# Minibinder against molybdopterin adenylyltransferase

The most distinctive residue of this site was a glutamate on a target helix, an acid in a neighbourhood rich in lysine and arginine. The target, molybdopterin adenylyltransferase, takes part in molybdenum cofactor synthesis. The binder was a small helical protein of 66 residues. Both the structures and the outcomes below are a prediction model's reading of the interface; nothing here was measured in a lab.

Target sequence: MTQFKVGLVSISDRASQGVYEDKGLPALQQWLEQALIAPFAVEKRLIPDEQPLIEQTLKELVDECGCHLVLTTGGTGPAKRDVTPDATLAVADREMPGFGEQMRQISLQFVPTAILSRQVGVIRKESLILNLPGQPKAIKETLEGLKDENGKVIVKGIFAAVPYCLELLSGIYIDTHKAIVDSFRPKKK

Starting binder sequence: SRFSPDSMRRVLEAILDDEFARAQFRRLARAEGEEAPRLAKQFLRSLQLFGPADAAAEFEAVLREQ

Folding the sequences together gives this model.
Amino acid sequence: MTQFKVGLVSISDRASQGVYEDKGLPALQQWLEQALIAPFAVEKRLIPDEQPLIEQTLKELVDECGCHLVLTTGGTGPAKRDVTPDATLAVADREMPGFGEQMRQISLQFVPTAILSRQVGVIRKESLILNLPGQPKAIKETLEGLKDENGKVIVKGIFAAVPYCLELLSGIYIDTHKAIVDSFRPKKK
Amino acid sequence: SRFSPDSMRRVLEAILDDEFARAQFRRLARAEGEEAPRLAKQFLRSLQLFGPADAAAEFEAVLREQ
């Protein structure tokens, strides 16, 4: 069977124009390299906050490149140019509301304005697309959740549900290092 | 304003197309007393969640210059 393939999309007017060096794509790739046990293939894109281009990019990554998972970073706030969730819903077959709900619960641990975030998770064909925050610190917090000073989980990150979700969608198998993410799968008794 | 003109310019340029971030920053720039550090922390976290990609780093740099 095929190797796990992930699409990583950084959405930023300023980074795509070269005004500053994108930190979103390196943060995503580094986190995946640390969290996943087995090697995986990566497709990377850096694009401006333009809804038609975001839609085209997401469709290309799923339909042409065969990505099992697509992670986006940026464009999830309440401003007029924050159109990533709108683009994501436009290409979706179904929304998975639990991912958005959990991401906001995680972020509300830090700041009340997290209620303004518009991130979604959706299914397109046999693939999962998840919108993530724009900055590396918030990306990590969203994916792996929060632990107290003794290493006990305060709130689970969204990636805990991702390996099983992908297996159900396409049959692709991935696993995580438990020290980073204790991912869920039903076990036999 | 509690920020220098250059510091104001750098932050406003990073958040130029984000009307919510601009409103939050202008309120912070006028804040006094214990309100100022509280608003600064909240603004930084908001930028980290859904601000323009470079805005959080730029704002942190401005804070260190004070």

That glutamate was target E141, and binder R45 formed a salt bridge with it. Nearby on binder helix 3, F50 sat against target G77, P78, T113, L116 and S117. Binder E19 and F20, on helix 2, met the target loop around A79, while A53, D54 and A56, on helix 4, faced target R14, Y20 and Q135. The starting design was the first incumbent.

## 1. A53N

One would have expected the A53N mutant, compared with the incumbent, to bind the target more weakly. In the incumbent, A53 on helix 4 touched target Y20, and its backbone hydrogen-bonded to target Q135. The model could not place N53 reliably. Asparagine is larger and more polar than alanine, which probably suited this close contact poorly. The incumbent stayed.

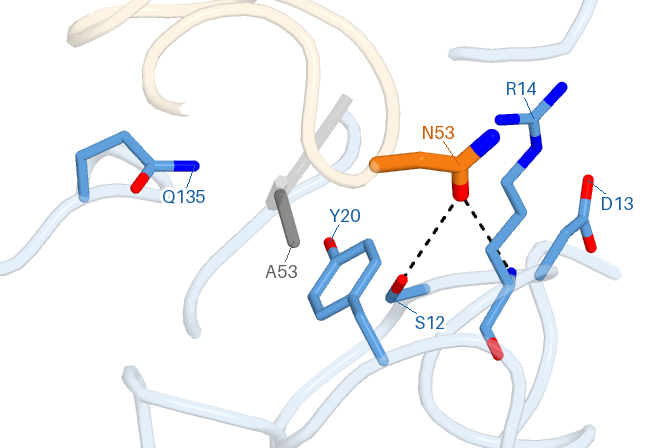
Close-up of A53N, with the old side chain in gray, the new one in orange and target residues, including Y20 and Q135, in blue. Each close-up shows one of several predicted models, with close polar atoms joined by dashes; the discussion ignores those that don't recur across predictions.

## 2. R45L + S46T + F50Y

Here R45L + S46T + F50Y was predicted to lower binding by a large margin. All three sites lie on helix 3. R45 had lain against target F110 and V111 and paired with E141, S46 had hydrogen-bonded to target T113, and F50 had filled the patch around P78 and L116. None of the new side chains had a dependable position. Leucine carries no charge to pair with E141, a likely part of the loss, but the three replacements could not be separated. The incumbent stayed.

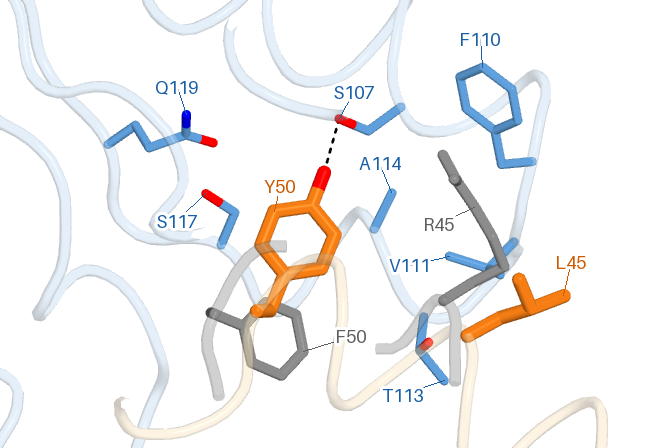
Close-up of the F50Y and R45L replacements, with target residues including F110, V111, T113 and S117.

## 3. E13A + Q42E + R45Y

With E13A + Q42E + R45Y, the binder was predicted to bind the target much worse. E13, on helix 1, had made only marginal contact with target R14. On helix 3, Q42 had rested on target V111, and R45 had held its salt bridge with E141. The model was unsure of all three new side chains. Tyrosine, like leucine, cannot replace arginine's charge, which may have contributed, though the trial did not isolate it. The incumbent stayed.

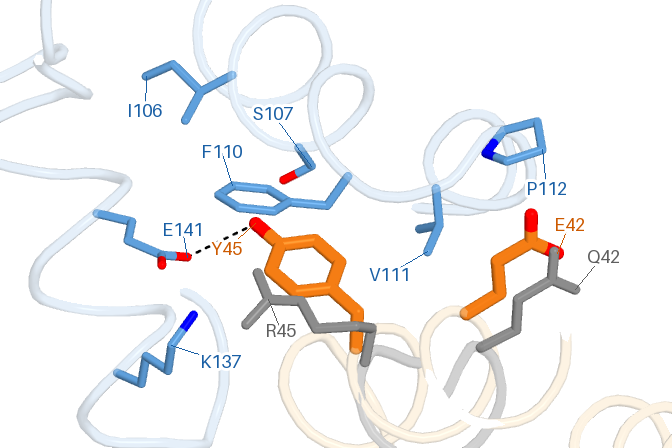
Close-up of the R45Y and Q42E replacements, with target residues including F110, V111, K137 and E141.

## 4. F20E + Q42N + R45N

One would have expected the F20E + Q42N + R45N mutant, compared with the incumbent, to bind the target far more weakly. F20, on helix 2, had sat against target P78 and A79, Q42 against V111, and R45 beside F110, V111 and E141. No replacement was placed with any certainty. Glutamate is a charged substitute for a greasy ring that had met proline and alanine, a plausible cost, but blame could not be divided among the three. The incumbent stayed.

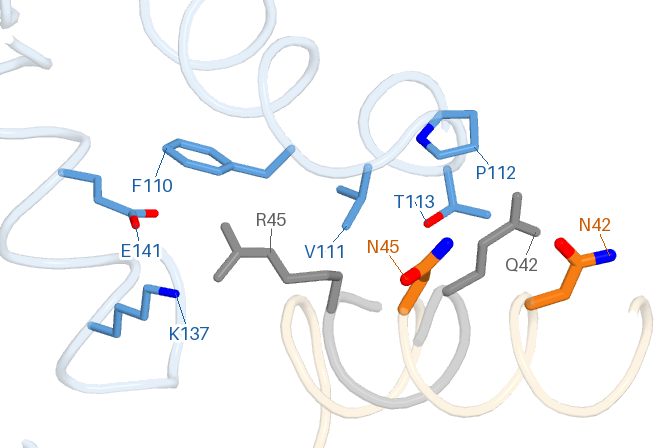
Close-up of the R45N and Q42N replacements, with target residues including F110, V111, K137 and E141.

## 5. A53Y

Here A53Y was predicted to lower binding greatly. The incumbent's A53 had touched target Y20 and hydrogen-bonded through its backbone to Q135; the position of Y53 was uncertain. Tyrosine is far bulkier than alanine, so crowding was the likely problem. Together with A53N, this suggested that larger side chains were poorly tolerated here. The incumbent stayed.

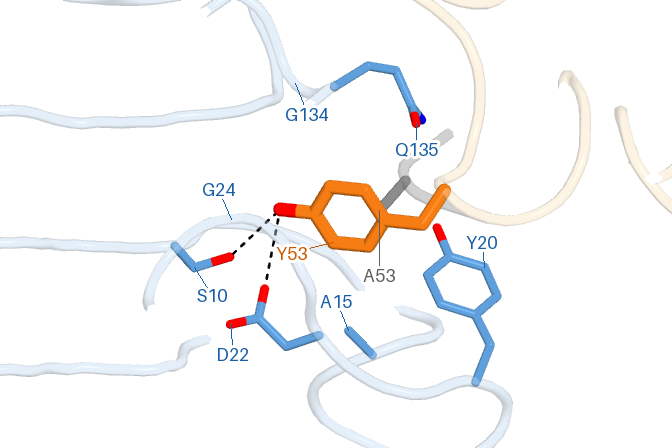
Close-up of A53Y, with target residues including Y20, G134 and Q135.

## 6. E19K

With E19K, the binder was predicted to bind the target much worse. E19, on helix 2, had touched target A79, and its side chain had hydrogen-bonded to the backbone of target K80. The model gave K19 no trustworthy placement. The replacement swapped a negative charge for a positive one beside a lysine, so repulsion probably contributed. The incumbent stayed.

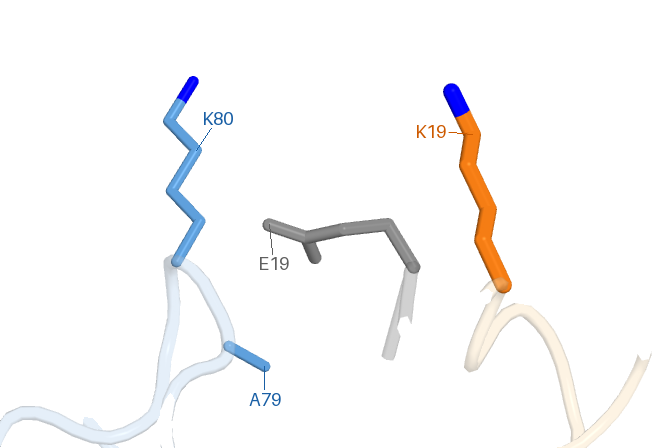
Close-up of E19K, with target residues A79 and K80.

## 7. Q42F + R45N + L49Y

One would have expected the Q42F + R45N + L49Y mutant, compared with the incumbent, to bind the target far more weakly. All three positions are on helix 3. Q42 had met target V111, R45 had bridged to E141, and L49 had nestled against target S107, A114 and P133. The new side chains could not be located reliably. Asparagine's lack of charge offered one possible reason, since it could not keep the salt bridge, but the trial did not separate the replacements. The incumbent stayed.

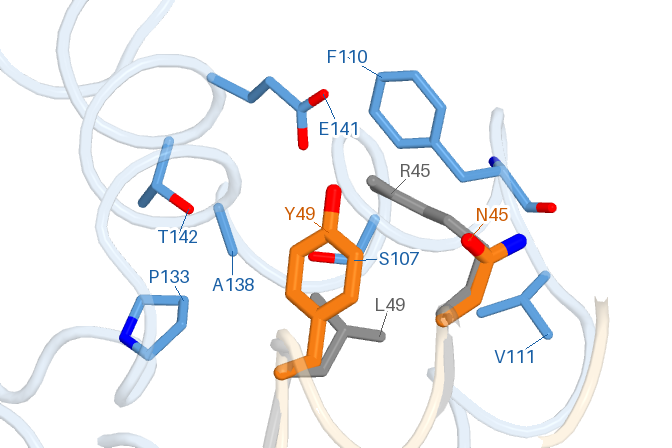
The L49Y and R45N variant laid onto the earlier design's pose, with target residues including S107, V111, P133 and E141.

## 8. F50Y

Here F50Y was predicted to raise binding. Y50 kept F50's contacts with target G77, P78, L116 and S117, and its side chain added a hydrogen bond to the backbone of T113. Tyrosine keeps the aromatic ring and adds a polar hydroxyl, which likely explains the gain. This replacement had also been part of R45L + S46T + F50Y, so that earlier loss probably lay with the other two changes or their combination. The F50Y mutant became the incumbent.

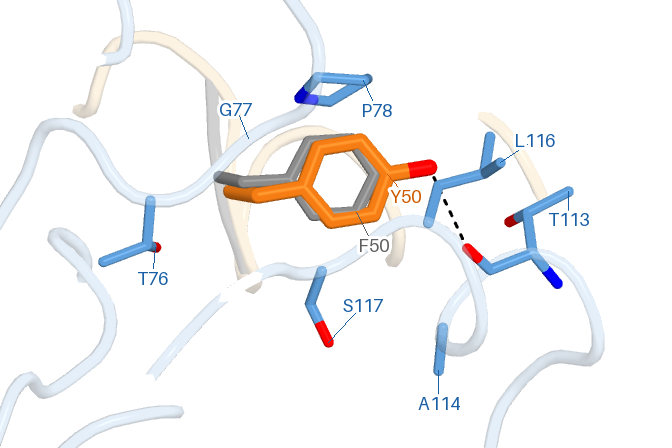
Close-up of F50Y, with target residues including G77, P78, T113, L116 and S117.

## 9. P5A

With P5A, the binder was predicted to bind the target worse. Position 5, on helix 1, had no lasting contact with the target either before or after the replacement, so the contacts did not explain the result. An effect on the binder's own fold was possible, since proline is more rigid than alanine. The F50Y mutant remained the incumbent.

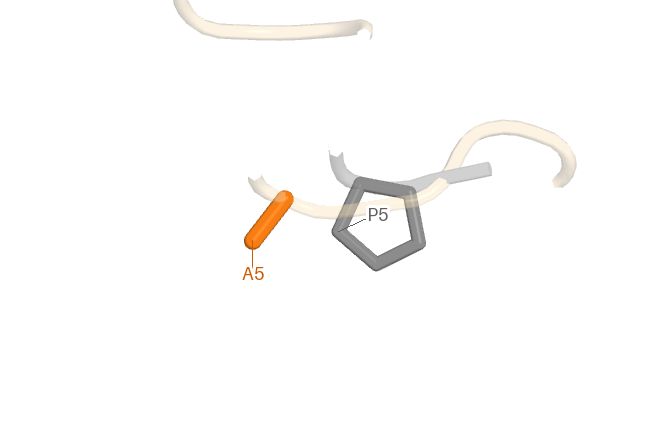
Close-up of P5A, with no target residue near enough to be drawn.

## 10. Q48S

One would have expected the Q48S mutant, compared with the incumbent, to bind the target far more weakly. Q48, on helix 3, had lain against target Q135, whereas S48 had no well-defined position. Serine is much shorter than glutamine, so lost reach was the likely reason. The incumbent stayed.

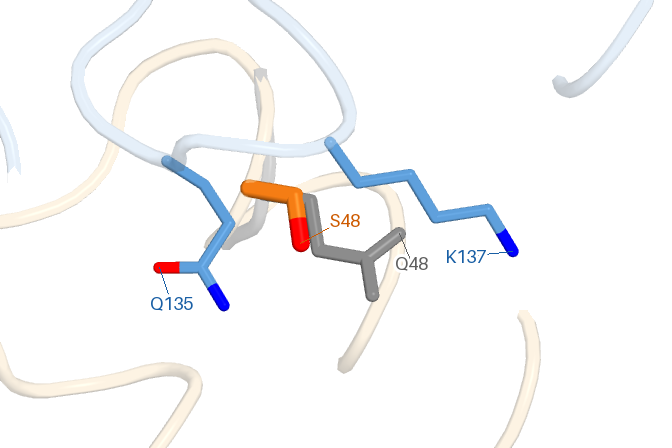
Close-up of Q48S, with target residues Q135 and K137.

## 11. A56Q

Here A56Q was predicted to lower binding greatly. Q56, on helix 4, still touched target Q135, as A56 had. The losses appeared elsewhere: binder E19 gave up its contact with A79 and its hydrogen bond to the backbone of K80, and F20 came away from A79. Glutamine's extra bulk may have shifted the binder slightly. The incumbent stayed.

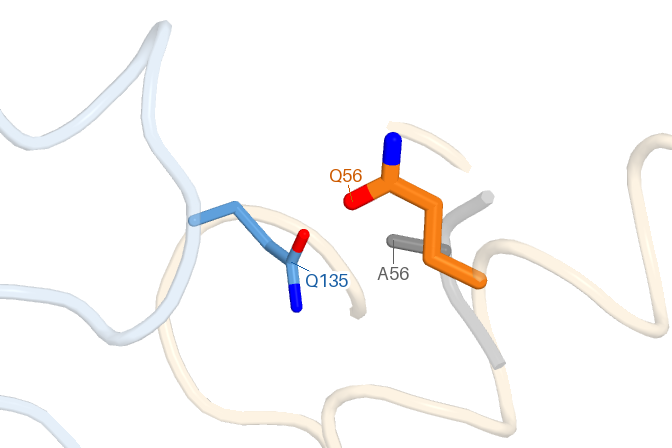
Close-up of A56Q, with target residue Q135.

## 12. L49V

With L49V, the binder was predicted to bind the target about equally well. L49 had touched target S107 and A114; V49 touched S107 and V111. Y50 lost its hydrogen bond to the backbone of T113 and its contact with G77, but gained packing against T113, while E19 reached K80 and A53 reached G134. Valine is smaller but still greasy, which fits a roughly even exchange. The F50Y mutant stayed the incumbent.

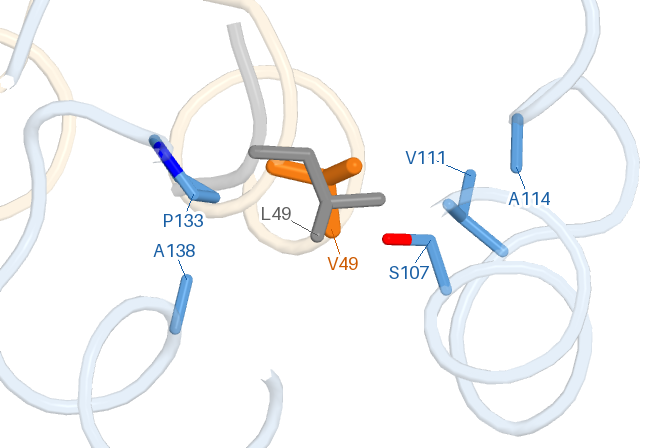
Close-up of L49V, with target residues including S107, V111, A114 and P133.

## 13. A57E

One would have expected the A57E mutant, compared with the incumbent, to bind the target more tightly. A57, on helix 4, had made no lasting contact, whereas E57 formed a salt bridge with target K23. Opposite charges offered a simple reason for the gain. Y50 also settled against T113 and A114, and A53 against G134, although L49 left A114. The mutant, carrying F50Y and A57E, became the incumbent.

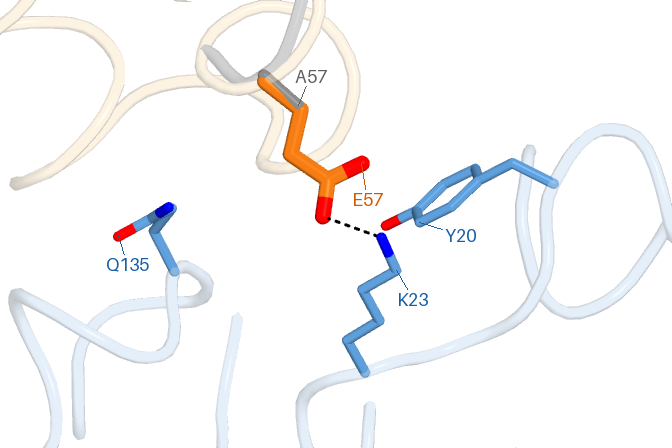
Close-up of A57E, with target residues Y20, K23 and Q135.

## 14. R2P + A14V + A53G

Here R2P + A14V + A53G was predicted to keep binding about steady. Position 2, in a loop, made no lasting contact before or after, and position 14, on helix 1, stayed at the fringe of target R14. A53 had touched target G134 and Q135; G53 instead hydrogen-bonded to Q135 through its backbone. L49 regained A114 and P133, while Y50 lost its hydrogen bond to T113 and its contact with A114. Glycine, being small, probably avoided crowding. The incumbent stayed.

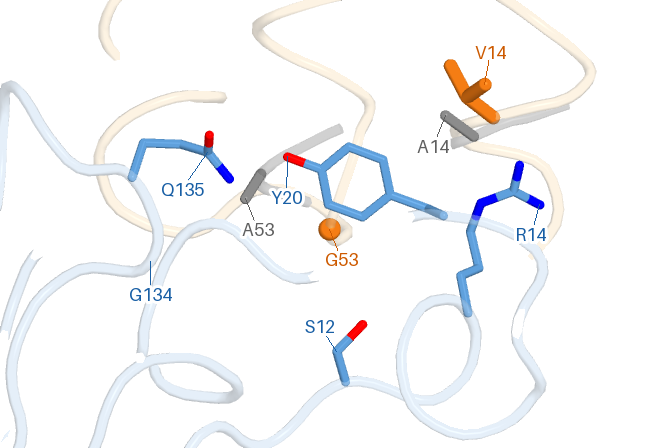
Close-up of the A53G and A14V replacements, with target residues including R14, Y20, G134 and Q135.

## 15. Q48M + L49I + E57Y

With Q48M + L49I + E57Y, the binder was predicted to bind the target better. M48 kept contact with target Q135 and added K137, and I49 held on to S107. Y57 gave up the salt bridge with K23 but still touched it, adding Q135 and P136. Wider contact from the larger tyrosine may have offset the lost charge pair, though credit could not be assigned to any one replacement. Y50 lost its hydrogen bond to the backbone of T113, and A53 its contact with Q135. This mutant became the incumbent.

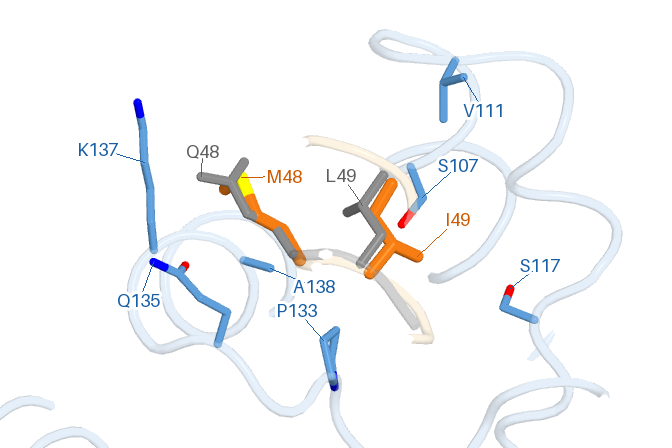
Close-up of the L49I and Q48M replacements, with target residues including S107, P133, Q135 and K137.

## Overall best and what this target wants

The overall best was the last mutant, carrying F50Y, Q48M, L49I and A57Y relative to the start. It was predicted to bind far better than the starting design.

Final binder sequence: SRFSPDSMRRVLEAILDDEFARAQFRRLARAEGEEAPRLAKQFLRSLMIYGPADAAYEFEAVLREQ

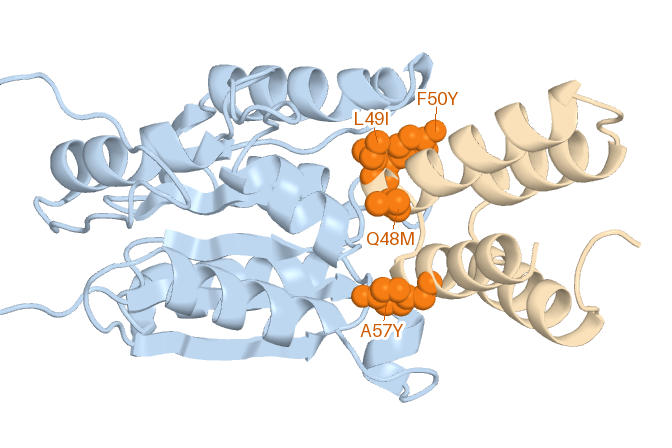
The whole final complex, with the target in pale blue, the binder in pale orange and the side chains that differ from the start as orange spheres.

The predictions favored an aromatic residue with a hydroxyl at binder position 50, against target G77, P78, L116 and S117 and within reach of T113. At position 57 they favored a side chain that engages target K23: glutamate did so by charge, and tyrosine, tested only in company, by broader contact.

They also favored keeping glutamate at 19, near target K80, and small residues at 53 and 56, near Q135. Position 48 appeared to need more reach than serine. Position 49 accepted valine, and isoleucine in a winning combination; tyrosine there appeared only in a losing one.

Arginine at 45, facing target E141, looked worth keeping, since every mutant that replaced it was predicted to be far worse, but it was never changed alone. The same doubt covers Q42 and F20. What the predictions disfavored most clearly was positive charge at 19, bulk at 53 or 56, and a short side chain at 48.